# Nanobody swaps at the BtrW interface

The target is the serine/threonine-protein kinase BtrW from Polaromonas vacuolata: MAAKQKSLFAYQLLSQLVNIDALRSAFSHWCESVAIPGNVIADLVLVLDELVTNIVEHAYQGNANGCIELIARVEHCCVILTLRDYAFAFNPCEVAAANIEESVETRSIGGLGLYFVREKTNSMSYQRVSVGEHQANQLEIRKCWAADAPLTA

The starting binder is a nanobody (VHH): EVQLLESGGGLVQAGDSLRLSCAASGRTSGIVLMGWFRQAPGKEREFVAAILLILDSTYYADSVKGRFTISRDNAKNTVYLQMNSLKPEDTAIYYCAAGNVFVEDYAGDPSEYAYWGQGTQVTVSS

Backbone model:
């Protein structure tokens, strides 16, 4: 069954790895409430873990008071995640490209996760945006699933 | 911790306008949602309006649509409720509330809000 359209989820956290557990729990509950398929939820949770870890470690680099914002929505049979942070300009897509040449076992912590994100999502794009008087890194990812035929649930 | 302070309540005549303010202080960095609820004597607390701070999206109870407007001032961590065309049935204690999580279908559910103000009385006489 297709997930409920126009249902929004939003969450804000400080740039500390300990905060990821609460985000994961809230996000998973939202995913279930809008009927996102279980295998998609599992992939999205892992993707979210890797993306937030990347922001904490590479964008904020020890600043534990940085703001990270997540917006998620469902459009048809896709989940769109938008992650925003207010650190210096940092494009994780460039980091992921730099780590493609390494084997999975030898990649740095951040690089391995971004390779995985690209494998589990349909698209990932970055832009530097203005939010009020601030500049922000904004990462948008899209994960889609096929609408299931009846009885395949 | 987050502290919410409402102001602007009072006694007015039917048809008048009134503007409520809610100032948030403390550890506000995790707040994505702010809203207003009201409670008349002997009744359950009911949703009035909410604003999703990340997108400035607004949500209203049917009973106040077209009469009330929620807005905010980012520089002051303050949310406003402009109440126009007030009616005696709008008489209630108005509570400011804030949440760390936004789920659109549940913006009117008090359980989605972690922080609450002490309330400000609005009384509308005939």
């Amino acid at each position: 069954m297709a997930a409920k359209q126009k249902s929004l989820f939003a969450y804000q956290l400080l740039s500390q790895l300990v905060n990821i557990d609460a985000l994961r729990s809230a996000f998973s509950h939202w995913c279930e409430s809008v009927a996102i398929p279980g295998n998609v939820i599992a992939d999205l949770v892992l993707v979210l873990d890797e993306l937030v870890t990347n922001i904490v470690e590479h964008a904020y680099q020890g600043n534990a008071n940085g703001c990270i914002e997540l917006i998620a929505r469902v459009e048809h049979c896709c989940v769109i995640l938008t992650l925003r942070d207010y650190a210096f300009a940092f494009n994780p897509c460039e980091v992921a490209a730099a780590n493609i040449e390494e084997s999975v076992e030898t990649r740095s912590i951040g690089g391995l996760g971004l390779y995985f994100v690209r494998e589990k999502t349909n698209s990932m794009s970055y832009q530097r945006v203005s939010v009020g008087e601030h500049q922000a890194n904004q990462l948008e990812i899209r994960k889609c699933w096929a609408a299931d035929a009846p009885l395949t649930a | 911790e987050v502290q919410l302070l409402e102001s602007g309540g009072g006694l007015v005549q039917a048809g008048d306008s009134l503007r409520l303010s809610c100032a948030a202080s403390g550890r506000t960095s995790g707040i994505v949602l702010m809203g207003w609820f009201r409670q008349a004597p002997g009744k359950e607390r009911e949703f009035v309006a909410a604003i999703l701070l990340i997108l400035d999206s607004t949500y209203y109870a049917d009973s106040v649509k077209g009469r009330f407007t929620i807005s905010r001032d980012n520089a002051k961590n303050t949310v406003y409720l402009q109440m126009n065309s007030l009616k005696p049935e709008d008489t209630a204690i108005y509570y400011c509330a804030a949440g760390n999580v936004f789920v659109e279908d549940y913006a009117g559910d008090p359980s989605e809000y972690a922080y609450w103000g002490q309330g400000t009385q609005v009384t509308v006489s005939s």

The site on BtrW centers on a strand running from K6 to L14. Beside it lie the target's strand residues C67, E69 and I71, helix residues A26 and W30, and loop residue K4. Numbering is sequential along each chain, so nanobody positions do not follow an antibody scheme.

In the starting binder, CDR3 pairs with the target strand through backbone hydrogen bonds, from F102 to target A10 and from E104 to target L8. CDR1 meets target Y11 and Q12, while CDR2 covers target E69 and I71. All structures and binding outcomes here are computed predictions, and none comes from a measurement. Each design is compared with the parent sequence, meaning the best one up to that point.

## CDR1 and the end of the target strand

S29F, in CDR1, is predicted to bind more tightly than the starting nanobody. The serine makes a backbone hydrogen bond to target Q12, whereas the phenylalanine lies against target Q12, L13, L14 and C67. The ring probably helps by covering a largely nonpolar patch that serine is too small to reach. F29 becomes part of the parent sequence.

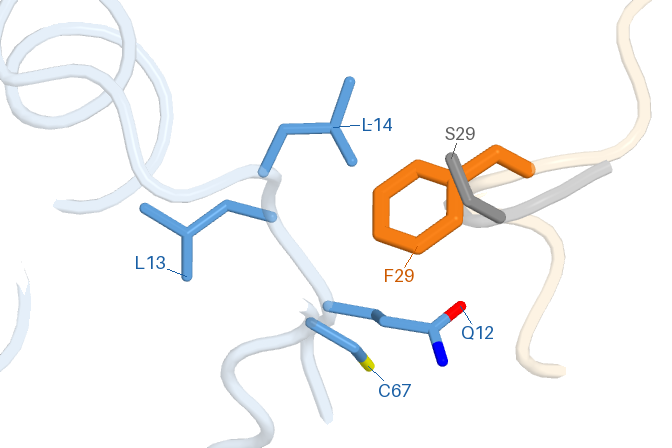
S29F beside target Q12, L13, L14 and C67, with the old side chain in gray, the new one in orange and target residues in blue. The close-ups each come from a single predicted structure, whose polar contacts are dashed; the text counts only contacts that most of the models share.

Next door, G30N gives weaker predicted binding. G30 has a backbone hydrogen bond to target Q12, but the asparagine only grazes that residue. Binder F29 picks up a backbone bond to Q12 while losing its packing against target Q12 and L13. Glycine may allow a loop shape that seats the ring properly, and it stays.

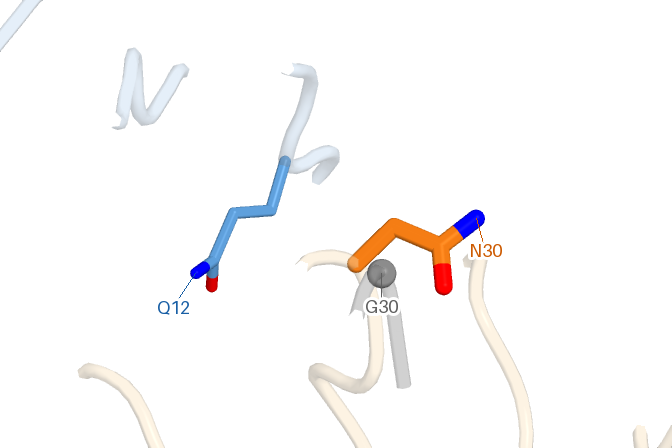
G30N with target Q12.

## CDR2 and the rim of the site

The L52N/D105E design is predicted to bind more tightly. In CDR2, L52 rests on target A10, whereas N52 only brushes target L8 and A10. In CDR3, D105 hardly reaches target S7, and the longer glutamate forms a hydrogen bond with it. Elsewhere, binder L55 gains contact with target L8, V32 loses its packing against target Y11, and E104 gives up a hydrogen bond to the L8 backbone while keeping its strand pairing. The bond to S7 is a plausible source of the gain, though this design cannot separate the swaps. Both are carried forward.

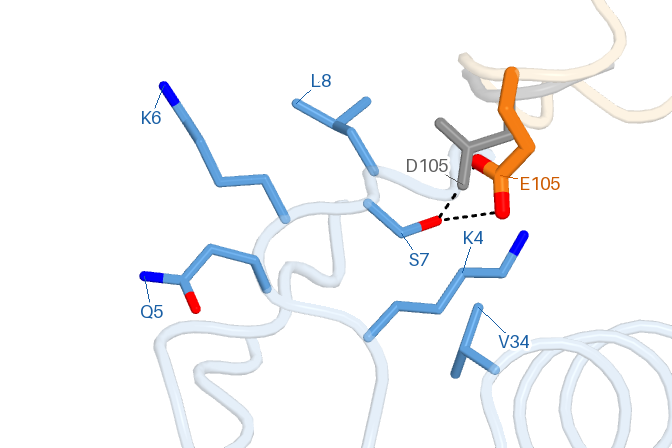
D105E among target K4, Q5, K6, S7, L8 and V34.

S111E leaves predicted binding about where it is. Neither serine nor glutamate at this CDR3 position keeps up any contact with the target, so the added charge presumably has little to act on. The parent sequence retains S111.

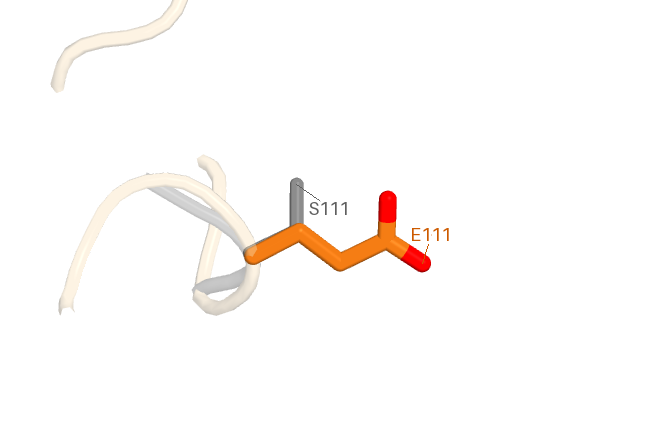
S111E, with no target residue near enough to be drawn.

With F29Y/I54V, the nanobody is predicted to bind more weakly. Y29 still lies against target Q12, L13 and L14 and adds a hydrogen bond to the L13 backbone, but it loses target C67, and binder G30 loses its bond to Q12. In CDR2, V54 keeps the isoleucine's contacts with target E69 and I71 and adds A10, while binder V32 regains target Y11. The cost could come from a hydroxyl shifting CDR1 or from the smaller side chain at 54. Neither swap is kept.

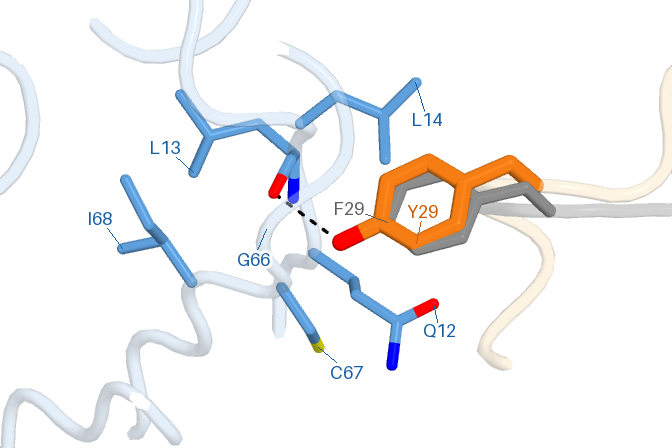
F29Y with target Q12, L13, L14, G66, C67 and I68.

## The strand pairing and its neighbors

V32I/F102L/V103T is predicted to bind far more weakly, and the complex is too uncertain for new contacts to be read. In the parent sequence, V32 of CDR1 skims target A10, Y11 and Q12, F102 covers target L8 and A10, and V103 leans on target W30. Removing the ring and adding a polar group beside it could undermine the nonpolar center of the interface, but no single swap can be blamed. All three are dropped.

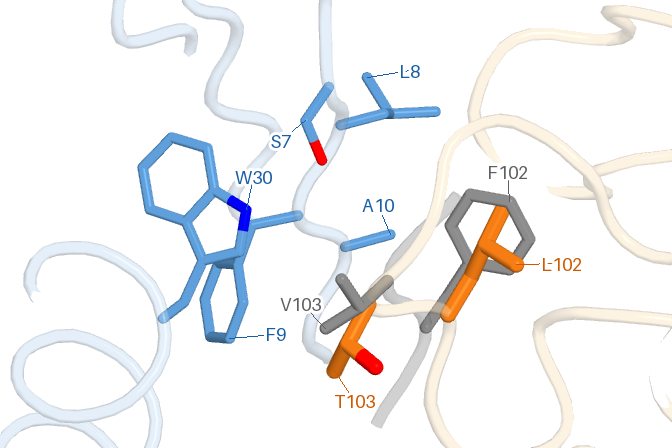
F102L/V103T with target S7, L8, F9, A10 and W30.

Predicted binding also falls steeply with V32Y/E104V, which is set aside. This design has no reliable placement on the target. Tyrosine may be too large for the space where V32 lightly meets the strand. Valine also replaces a glutamate that both lies against target L8 and pairs with its backbone, so either change could be responsible.

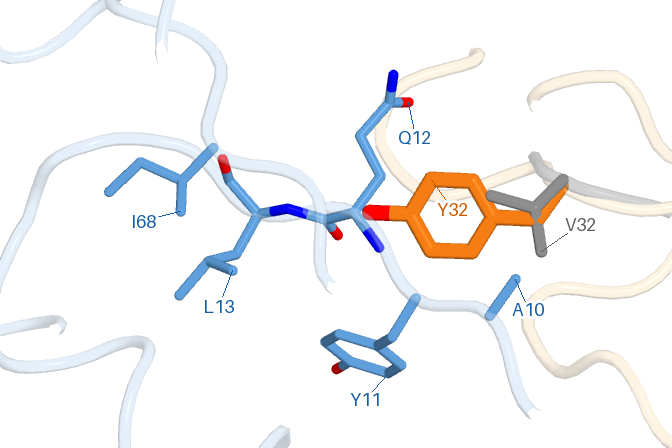
V32Y laid onto the parent's pose, with target A10, Y11, Q12, L13 and I68.

The F29L/F102P/Y106S design is expected to bind much more weakly and is not kept. Its bound arrangement is uncertain, so only the old contacts offer clues. Proline has no backbone NH and fits poorly in a strand, which could break the pairing of binder position 102 with target A10. The design also removes the F29 ring from the patch around target L14 and shortens binder Y106, which only grazes target S33.

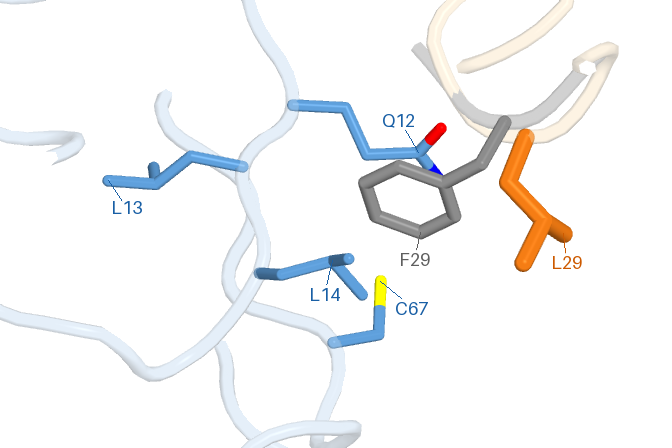
F29L laid onto the parent's pose, with target Q12, L13, L14 and C67.

N52W alone makes predicted binding far weaker, leaving no trustworthy model of the complex. N52 sits just within reach of target L8 and A10. Such light contact need not mean there is spare room, and an indole here probably crowds the strand or the neighboring binder loops. The parent sequence keeps N52.

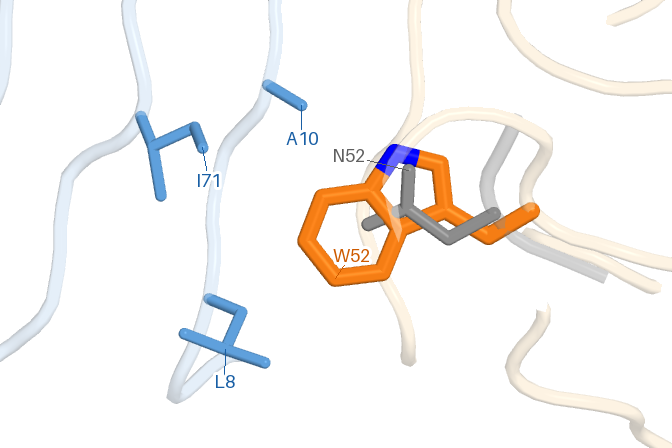
N52W with target L8, A10 and I71.

V32W, too, is predicted to bind far more weakly. Valine fits lightly against target A10, Y11 and Q12, whereas the tryptophan design cannot be placed with confidence. Together with the earlier design containing V32Y, this suggests there is little space for a large ring between CDR1 and the strand. V32 stays.

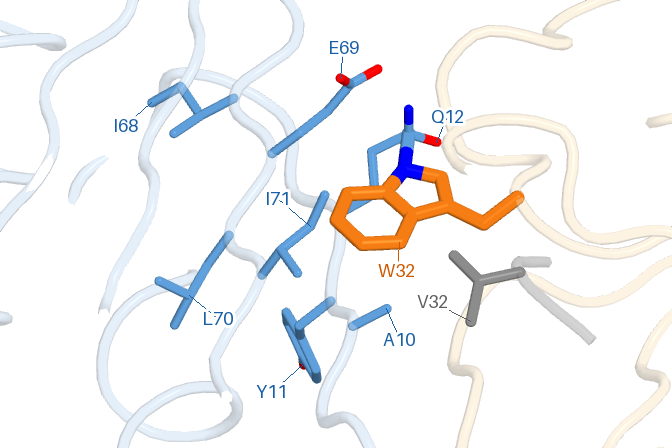
V32W with target A10, Y11, Q12, I68, E69, L70 and I71.

The CDR2 swap L55V makes no clear difference to predicted binding. Leucine spans target L8 and I71, and the shorter valine reaches only I71. Meanwhile, binder V32 regains target Y11, and E104 recovers its extra hydrogen bond to the backbone of target L8. These small changes may offset each other, and L55 is retained.

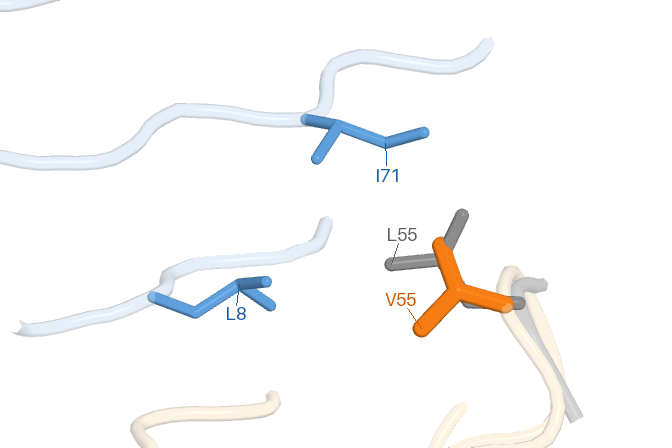
L55V with target L8 and I71.

On its own, V103T is predicted to bind more weakly. Threonine contacts target W30 just as valine does, and the binder even gains contacts: F102 with target F9, E105 with target K4, and a hydrogen bond from E104 to the target L8 backbone. The contacts therefore do not explain the loss. Because the two side chains are similar in shape, a likely cause is the cost of putting a hydroxyl where a methyl meets the indole. V103 stays.

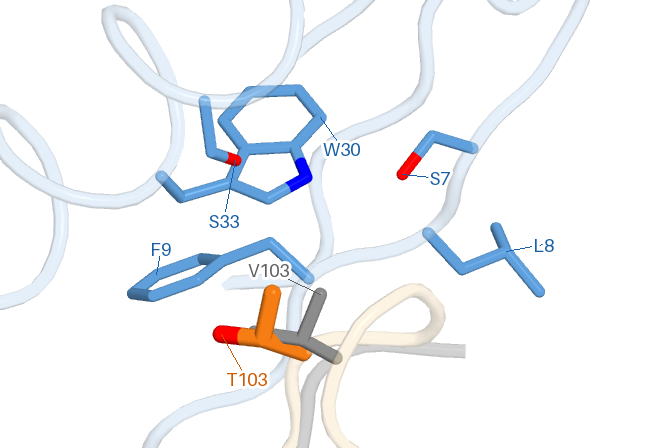
V103T with target S7, L8, F9, W30 and S33.

## CDR3 beyond the paired strand

Y106L/E112G/A114D is predicted to bind more tightly. Y106 has only a glancing contact with target S33, and L106 has no steady contact at all. Binder positions 112 and 114 make no lasting contact before or after. The contact gained is elsewhere, between binder V32 and target Y11. An indirect effect on the shape of CDR3 is possible, but the contacts do not establish a cause or single out a swap. All three enter the parent sequence.

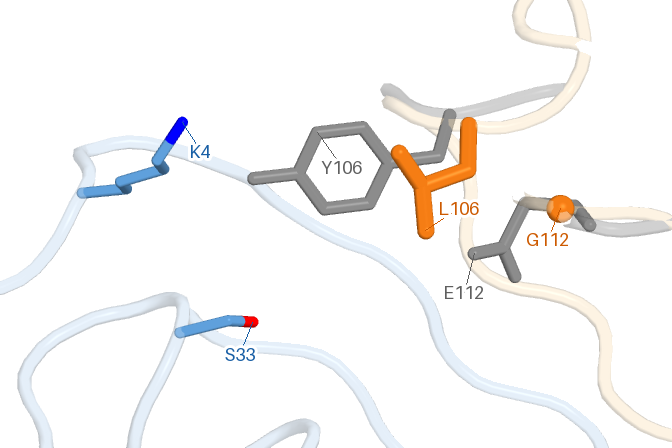
Y106L/E112G with target K4 and S33.

## The surface around target L8 and A10

F102R/E104D brings a large drop in predicted binding, with no dependable bound structure. The original residues pair with the target backbone at A10 and L8 and cover those nonpolar side chains. Arginine would put a charge on that surface, and aspartate is shorter than glutamate and less suited to a strand. Either could disrupt the pairing, and neither is kept.

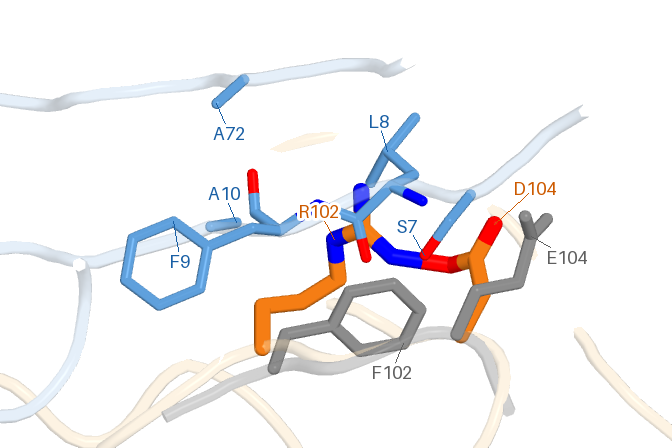
F102R/E104D laid onto the parent's pose, with target S7, L8, F9, A10 and A72.

F102Y is predicted to bind about as tightly as the parent sequence. Like phenylalanine, tyrosine covers target L8 and A10 and holds the backbone hydrogen bond with A10. The shared ring appears to do the work, with the hydroxyl tolerated but adding nothing evident. F102 remains.

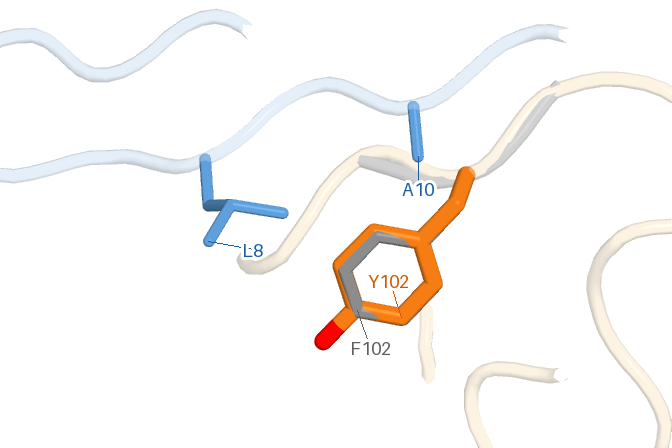
F102Y with target L8 and A10.

Restoring the starting residue with N52L leaves predicted binding essentially unchanged. Both side chains only brush target L8 and A10 here, and binder L55 loses its contact with L8. This points to D105E as the more useful half of L52N/D105E, although CDR3 has changed since that comparison. The parent sequence keeps N52.

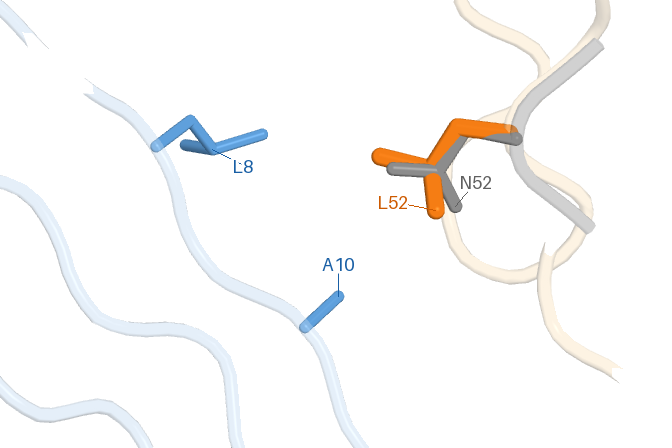
N52L with target L8 and A10.

For F29I/L55H/V101I, the prediction is weaker binding. I29 reaches only target L14, giving up the ring's contacts with Q12, L13 and C67. H55 still meets target L8 and I71, I101 in CDR3 keeps the valine's contacts with target F9, Y11 and A26, and binder F102 gains target F9. The shrunken footprint at 29 is the most visible explanation, though a more polar residue at 55 or extra bulk at 101 may contribute. The swaps are dropped.

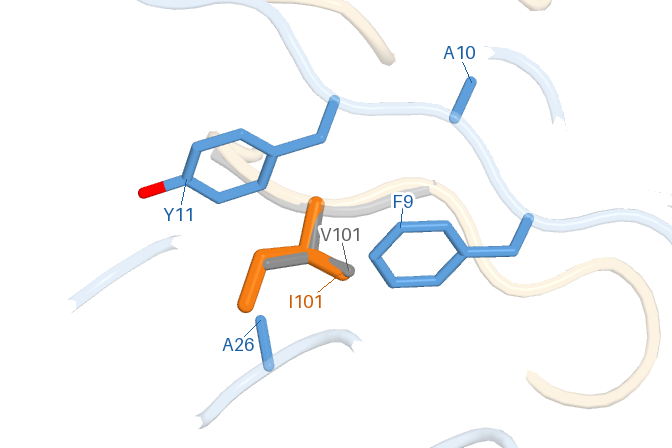
V101I with target F9, A10, Y11 and A26.

L55F/F102I is predicted to bind far more weakly and is not carried forward. F55 retains contact with target L8 and I71, and I102 retains target L8 and A10 along with the backbone bond. Binder V101 loses target A26, which seems too little to explain so large a fall. A branched side chain at 102 may cover the strand less well than a flat ring, or a ring at 55 may crowd the same surface.

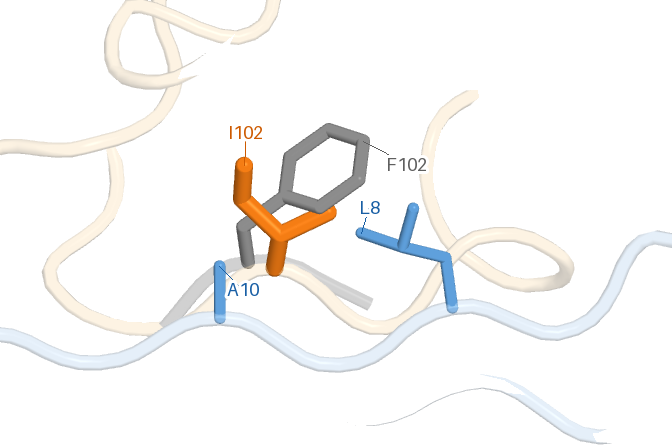
F102I with target L8 and A10.

## The whole interface

The best design overall carries S29F/L52N/D105E/Y106L/E112G/A114D. It is predicted to bind far more tightly than the starting nanobody, and its interface is modelled with confidence.

Its sequence is: EVQLLESGGGLVQAGDSLRLSCAASGRTFGIVLMGWFRQAPGKEREFVAAINLILDSTYYADSVKGRFTISRDNAKNTVYLQMNSLKPEDTAIYYCAAGNVFVEELAGDPSGYDYWGQGTQVTVSS

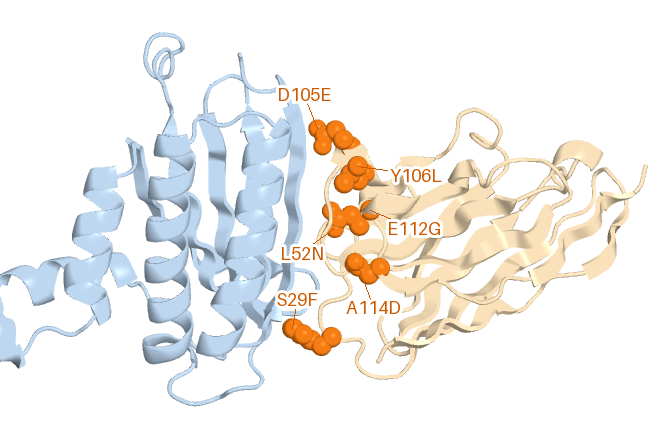
The final complex, with the target in pale blue, the binder in pale orange and the side chains that differ from the start as orange spheres.

Against BtrW, the predictions favor a CDR3 that pairs with the target backbone at A10 and L8 through binder positions 102 and 104, with nonpolar side chains around that pairing. They favor phenylalanine or tyrosine at 102 and valine over threonine at 103, against target W30. V101 covers target F9, Y11 and A26, E104 lies against target L8, and glutamate at 105 is long enough to bond with target S7.

In CDR1, the favored residues are phenylalanine at 29 for the patch formed by target Q12, L13, L14 and C67, glycine at 30, and a compact valine at 32. In CDR2, aliphatic side chains at 54 and 55 cover target I71, with leucine or valine acceptable at 55 and asparagine or leucine at 52.

The clearest things to avoid, by these predictions, are tryptophan at binder position 32 or 52, asparagine at 30 and threonine at 103. Every design that removes the ring at 102 or replaces E104 also has far weaker predicted binding, although each of those carries other swaps as well.